Biochemist: A phenylalanine on one of the target's helices stands out at this site, among prolines and a methionine. The target is a Bacillales protein containing a light-independent protochlorophyllide reductase subunit B-like C-terminal domain.

Its sequence is: MKWQDESAQLLDELMKPLPVFVRPMAKKSIKSKVEQVAQQAGAEEVNKDHVVRGYIMAAPDKSRAVTALEANQIDLSPYADLLK

The starting antibody Fv, numbered sequentially along each chain, is: VH: QVQLQQSDAELVKPGASVKISCKASGYTSTSSQMHWAKQKPEQGLEWIGYINIDSGSTKYNEKFKGKATLTADKSSSTAYMQLNSLTSEDSAVYFCKRLDGEHWGQGTTLTVSS VL: DIQMTQSPASLSVSVGETVTITCRASENINYGLAWYQQKQGKSPQLLVYAASWLADGVPSRFSGSGSGTQYSLKINSLQSEDFGSYYCQHLSEDPGTFGGGTRLEIK

Predicted complex (target, then binder):
Amino acid sequence: MKWQDESAQLLDELMKPLPVFVRPMAKKSIKSKVEQVAQQAGAEEVNKDHVVRGYIMAAPDKSRAVTALEANQIDLSPYADLLK
Amino acid sequence: QVQLQQSDAELVKPGASVKISCKASGYTSTSSQMHWAKQKPEQGLEWIGYINIDSGSTKYNEKFKGKATLTADKSSSTAYMQLNSLTSEDSAVYFCKRLDGEHWGQGTTLTVSS
Amino acid sequence: DIQMTQSPASLSVSVGETVTITCRASENINYGLAWYQQKQGKSPQLLVYAASWLADGVPSRFSGSGSGTQYSLKINSLQSEDFGSYYCQHLSEDPGTFGGGTRLEIK
């Protein structure tokens, strides 16, 4: 599935709180969720909204996910239901 | 699929040396470090040290300095652990593993017996 | 070296129960913790990395949590295949020791 450049960049930025040597494992898990979200939305490409949604769904700790998203200037208001 | 294949079980006499191998195969997206751990029967795991297969750099748990020597052959993606001056305290299963912990070798049983 | 203190050392429980295993580090390890499961006669298998991230294929009844020096592994609704030994480890490029282990036994 094709990813927009800014979506791939956002995924890489969201990995930075994790140790470098585990990022490939985490990225694989998040990519799987992100592509499921994009497919269910009928999209042909992954955009940043799909990345944010898939990241929240994959991340085990919502408070740390919020911190990482805010560090990347992501407005969280559209995602309130996923963050509960 | 990454796979770590270790050499076969060893039965050796006290005072001898042994060299255990761990061959990596398949795709990997993790560090080049190969770690080693010891597990005596019915006991926990002890970290021995690592070798970076690409650079040859090593680090040892202080407890195993002088006991273990780690080497690698980059062209075959194989790490080796030599254990010297063997005693019954060295009888254990030895594992290789990747830094991230996702992949472990099957273990090599070493029995030191007179 | 960073010391890992794991508890309990053993636990006897029934299928369907919820289990919590704890690991304390001698200093702040900032989420640098892995959990492994080991079945008798087998190699350890990664369950959790970076304190809370599940490894691929690990059932969602497993969860890791914690921060600083205190971390936990929780198993909800225990299944028969969950019996075995569990170990924590300080997971970093300069790794610490393993925890002493927890043997999880039926009944």

Structural biologist: That phenylalanine is F21. Every structure and outcome here is computed, with no affinity measured. Each variant is compared with the parent sequence, the best design so far.

Biochemist: What about light-chain E to Q at position 93? This CDR-L3 glutamate lies against target F21.

Structural biologist: That is predicted to weaken binding. Glutamine keeps no lasting hold on the target. The two are similar in shape, so the charge may help position the loop. E93 stays.

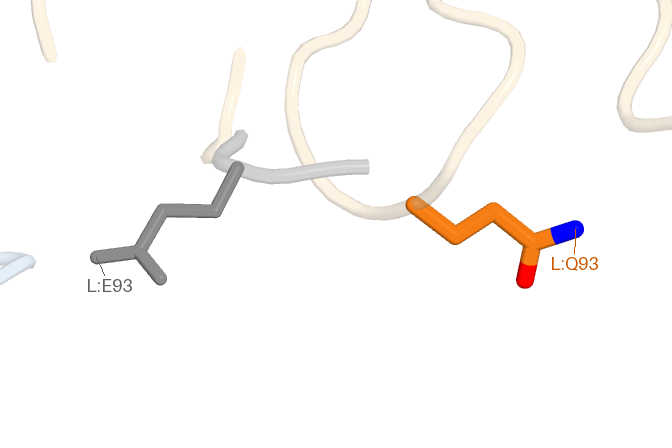
Light-chain E to Q at position 93, with the old side chain gray, the new one orange and no target residue (blue in these close-ups) near enough to draw. Throughout, dashed lines are the polar contacts of just the one model drawn; the description keeps to bonds found in a majority of the models.

Biochemist: And light-chain G to Y at position 32, in CDR-L1, where glycine makes no consistent contact?

Structural biologist: The modelled interaction gets stronger. Tyrosine meets target P19 and F21, probably filling vacant space, and aromatic rings sit well against both proline and phenylalanine. Y32 joins the parent sequence.

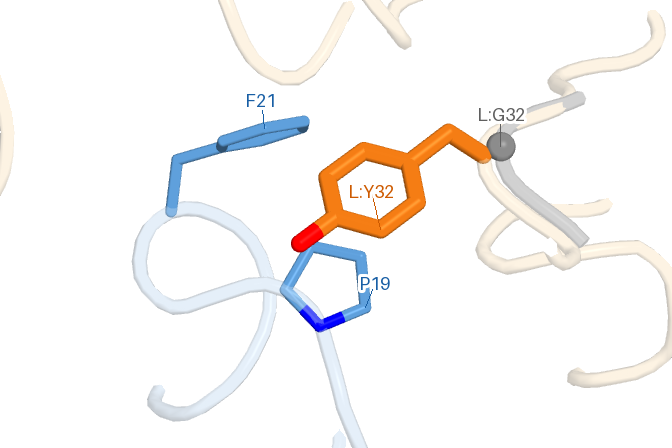
Light-chain G to Y at position 32, with target P19 and F21.

Biochemist: Light-chain A50, in CDR-L2, only grazes target L18, P19, V22 and R64. What does A to G at position 50 do?

Structural biologist: It is predicted to weaken binding greatly, so alanine stays. Glycine loses those contacts, although light-chain Y49 gains a hydrogen bond to the target's M25 backbone. The methyl group may fill a small hollow or steady the loop.

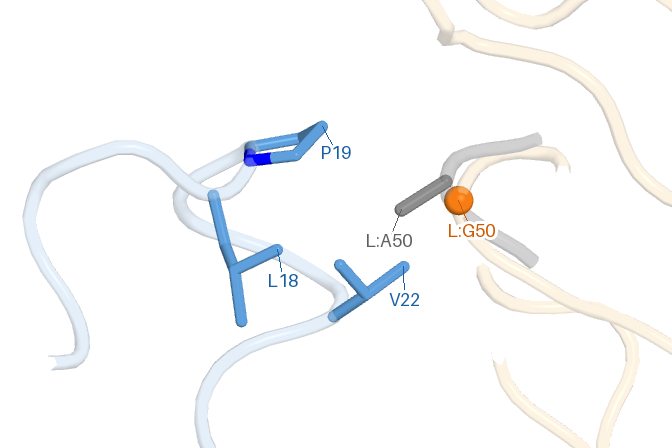
Light-chain A to G at position 50, with target L18, P19 and V22.

Biochemist: How about light-chain Y to G at position 31? That CDR-L1 tyrosine rests on target R64.

Structural biologist: The modelled interaction gets much weaker. The contact disappears, and with it, presumably, the favorable pairing of an aromatic face with arginine's flat, charged group. Y31 is kept.

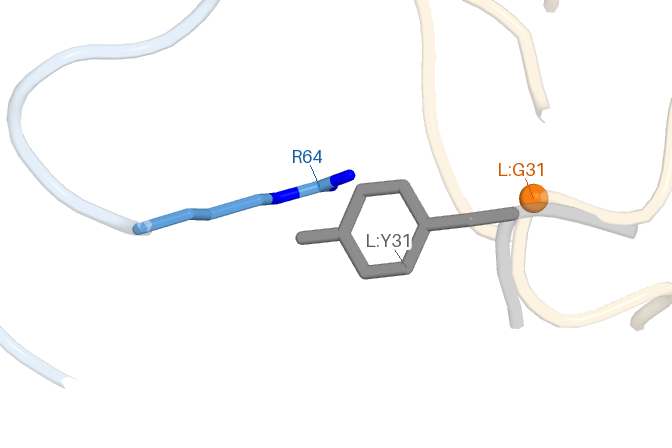
Light-chain Y to G at position 31, with target R64.

Biochemist: Suppose the ring touching target P19 and F21 is replaced, with light-chain Y to L at position 32.

Structural biologist: Leucine is predicted to weaken binding sharply. It still reaches both residues, which suggests that a branched hydrophobic group fits them less well than a broad ring. Tyrosine remains.

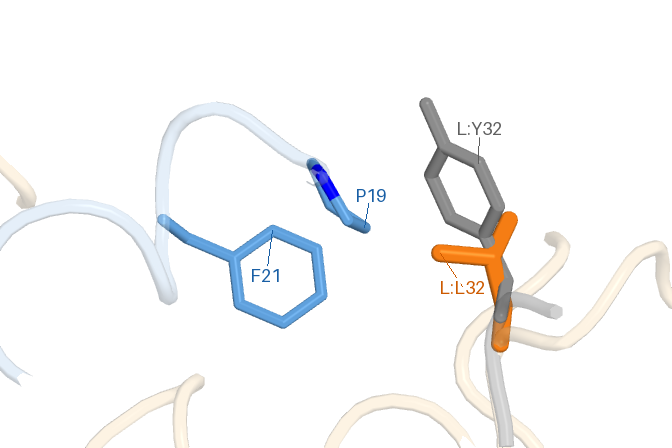
Light-chain Y to L at position 32, with target P19 and F21.

Biochemist: Light-chain L91, in CDR-L3, also touches target F21. What happens with L to Q at position 91?

Structural biologist: This edit is predicted to strengthen binding, and it is carried forward. Glutamine keeps the F21 contact, while light-chain D56 gains a salt bridge with target K28. The unbranched side chain may let the surfaces settle together differently, though the contacts don't establish why.

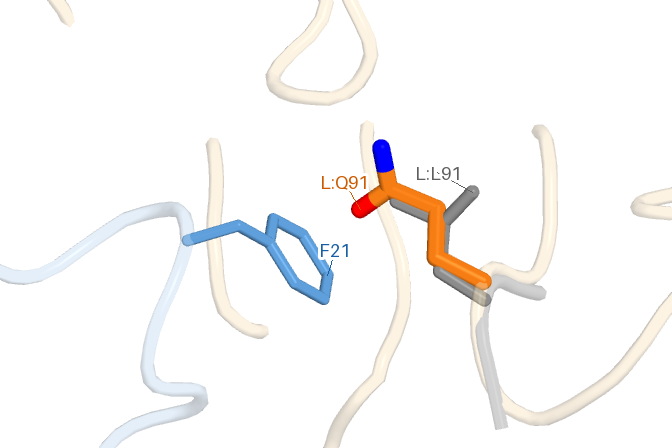
Light-chain L to Q at position 91, with target F21.

Biochemist: And next door, light-chain S to T at position 92? The serine doesn't engage the target.

Structural biologist: The modelled interaction gets weaker, so serine stays. Threonine doesn't engage it either, leaving the loss unexplained.

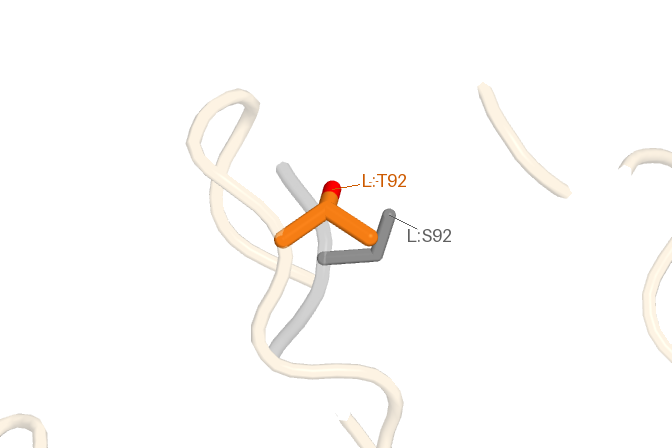
Light-chain S to T at position 92, with no target residue near enough to draw.

Biochemist: In CDR-H3, leucine presses against target F21. What of heavy-chain L to A at position 99?

Structural biologist: Shortening it is predicted to weaken binding substantially. Alanine still touches F21, but light-chain Y32 no longer does. The salt bridge to target K28 also goes, while the light-chain A50 backbone gains a hydrogen bond to target R64. Leucine's bulk probably holds F21 where both chains can reach it, and L99 is retained.

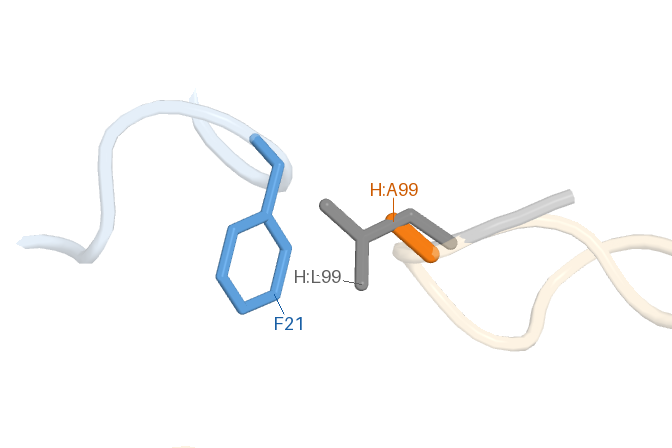
Heavy-chain L to A at position 99, with target F21.

Biochemist: What about light-chain G to S at position 96, a CDR-L3 glycine with no regular target partner?

Structural biologist: Predicted binding is essentially unchanged, and the parent sequence stands. Serine finds no partner either. Heavy-chain T30 loses its contact with target P24 and light-chain D56 its salt bridge with target K28, so neither seems crucial.

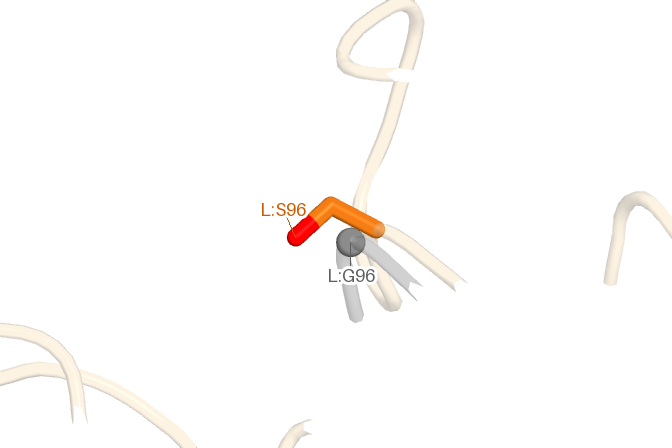
Light-chain G to S at position 96, with no target residue near enough to draw.

Biochemist: Take heavy-chain E to T at position 102 together with light-chain Y to R at position 49. The CDR-H3 glutamate touches target M25. The framework tyrosine covers target V22, M25 and A26, and hydrogen-bonds to the backbone of the latter two.

Structural biologist: The modelled interaction gets far weaker, and the antibody cannot be placed reliably, so there are no new contacts to interpret. Arginine may suit that nonpolar patch poorly, but the two edits can't be separated. Neither is kept.

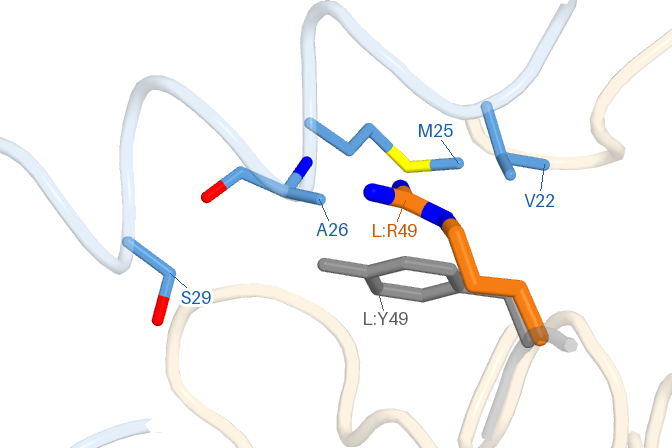
Light-chain Y to R at position 49, laid onto the parent sequence's pose, with target V22, M25, A26 and S29.

Biochemist: And light-chain S to V at position 92 with P to T at position 95? Neither CDR-L3 residue is in steady contact with the target.

Structural biologist: Together they are predicted to strengthen binding, and both enter the parent sequence. Neither new residue takes up a contact. A change in loop shape is possible, but the contacts offer no explanation, and neither edit can be credited alone.

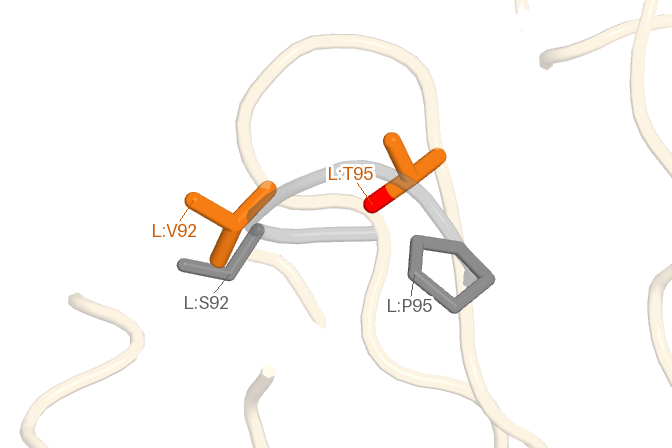
Light-chain S to V at position 92 and P to T at position 95, with no target residue near enough to draw.

Biochemist: Heavy-chain D100, in CDR-H3, sits against target F21 and M25. How does D to Y at position 100 fare?

Structural biologist: It is predicted to weaken binding markedly. Tyrosine touches the same residues, but heavy-chain E102 loses M25. The ring may crowd this corner, or the missing charge may matter. Aspartate stays.

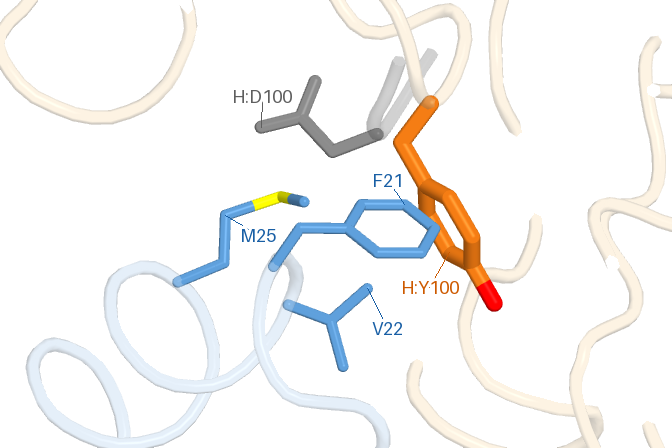
Heavy-chain D to Y at position 100, with target F21, V22 and M25.

Biochemist: What about light-chain Y to L at position 49? Here the tyrosine lies across target V22, M25 and A26, hydrogen-bonding to the A26 backbone.

Structural biologist: The modelled interaction gets much weaker. Leucine touches target F21, V22 and M25 but cannot make the hydrogen bond. Light-chain A50 settles against V22, while heavy-chain D100 and E102 both lose M25. Tyrosine's ring and hydroxyl probably keep the target helix aligned, so Y49 remains.

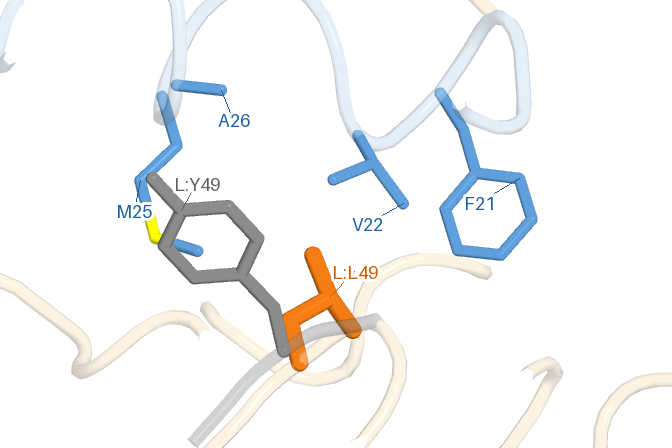
Light-chain Y to L at position 49, with target F21, V22, M25 and A26.

Biochemist: And light-chain Y to G at position 32, removing the side chain that meets target P19 and F21?

Structural biologist: The reversion is predicted to weaken binding severely. Glycine holds neither residue, which supports the idea that the ring fills a gap. Y32 stays.

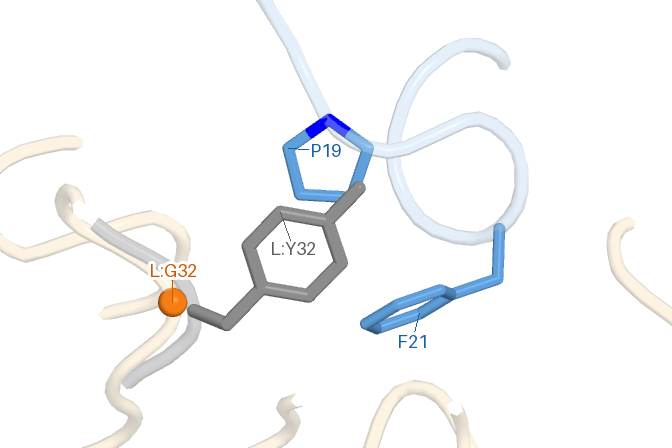
Light-chain Y to G at position 32, with target P19 and F21.

Biochemist: Consider light-chain Y to L at position 32 with S to I at position 52. The tyrosine contacts target P19 and F21, and the CDR-L2 serine contacts target P60.

Structural biologist: The modelled interaction gets weaker, and both edits are dropped. Leucine keeps P19 and F21, isoleucine reaches P60 and R64, and light-chain D56 hydrogen-bonds to target S29. However, light-chain Y49 loses its hydrogen bond to target A26, and light-chain W53 slips off that residue. The loss is milder than with leucine alone, so isoleucine may compensate, but the parent sequence differs too.

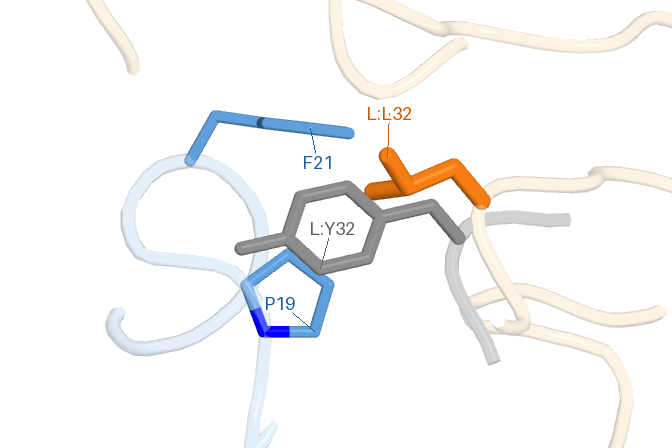
Light-chain Y to L at position 32, with target P19 and F21.

Biochemist: How about light-chain Y to F at position 32 with Q to I at position 91? Both old residues touch target F21, and the tyrosine also touches P19.

Structural biologist: The pair is predicted to weaken binding greatly and is not kept. The same contacts persist, so they don't explain it. The missing hydroxyl, isoleucine's branching or both could be responsible.

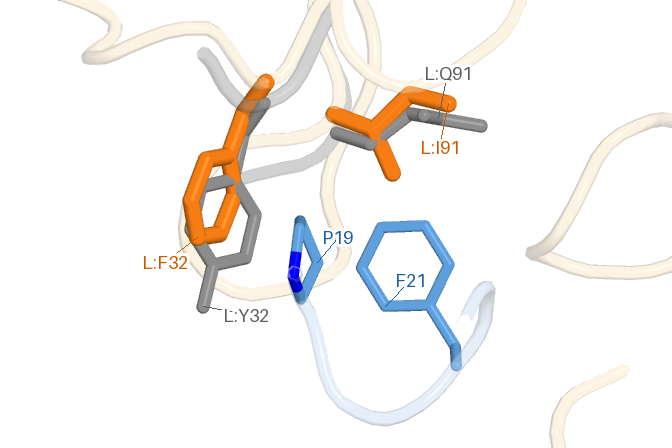
Light-chain Y to F at position 32 and Q to I at position 91, with target P19 and F21.

Biochemist: Which design comes out best overall?

Structural biologist: The one with light-chain Y32, Q91, V92 and T95. Its interface is confidently modelled, and its predicted binding is much stronger than the starting design's.

Its sequence is: VH: QVQLQQSDAELVKPGASVKISCKASGYTSTSSQMHWAKQKPEQGLEWIGYINIDSGSTKYNEKFKGKATLTADKSSSTAYMQLNSLTSEDSAVYFCKRLDGEHWGQGTTLTVSS VL: DIQMTQSPASLSVSVGETVTITCRASENINYYLAWYQQKQGKSPQLLVYAASWLADGVPSRFSGSGSGTQYSLKINSLQSEDFGSYYCQHQVEDTGTFGGGTRLEIK

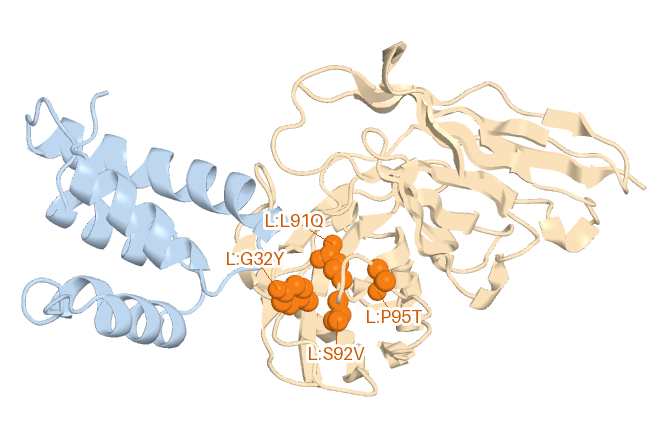
The final complex, with the target pale blue, the binder pale orange and side chains that differ from the start as orange spheres.

Biochemist: So what does this target want from a binder?

Structural biologist: The predictions favor surrounding target F21 from both chains, with bulky leucine at heavy-chain 99, aspartate at heavy-chain 100, glutamine at light-chain 91 and tyrosine at light-chain 32, which also covers target P19. In the light chain, they favor tyrosine at 49 for target V22, M25 and the A26 backbone, tyrosine at 31 for target R64, and retaining A50 and E93, with V92 and T95 as a pair. Light-chain W53 spans target L18, A26, I30, A59 and P60, though no variant tests it.

They disfavor trimming those contact residues to glycine or alanine, replacing light-chain Y32 or Y49 with leucine, and putting tyrosine at heavy-chain 100. Although the site is largely nonpolar, shape and well-placed polar groups appear to matter more than added hydrophobicity.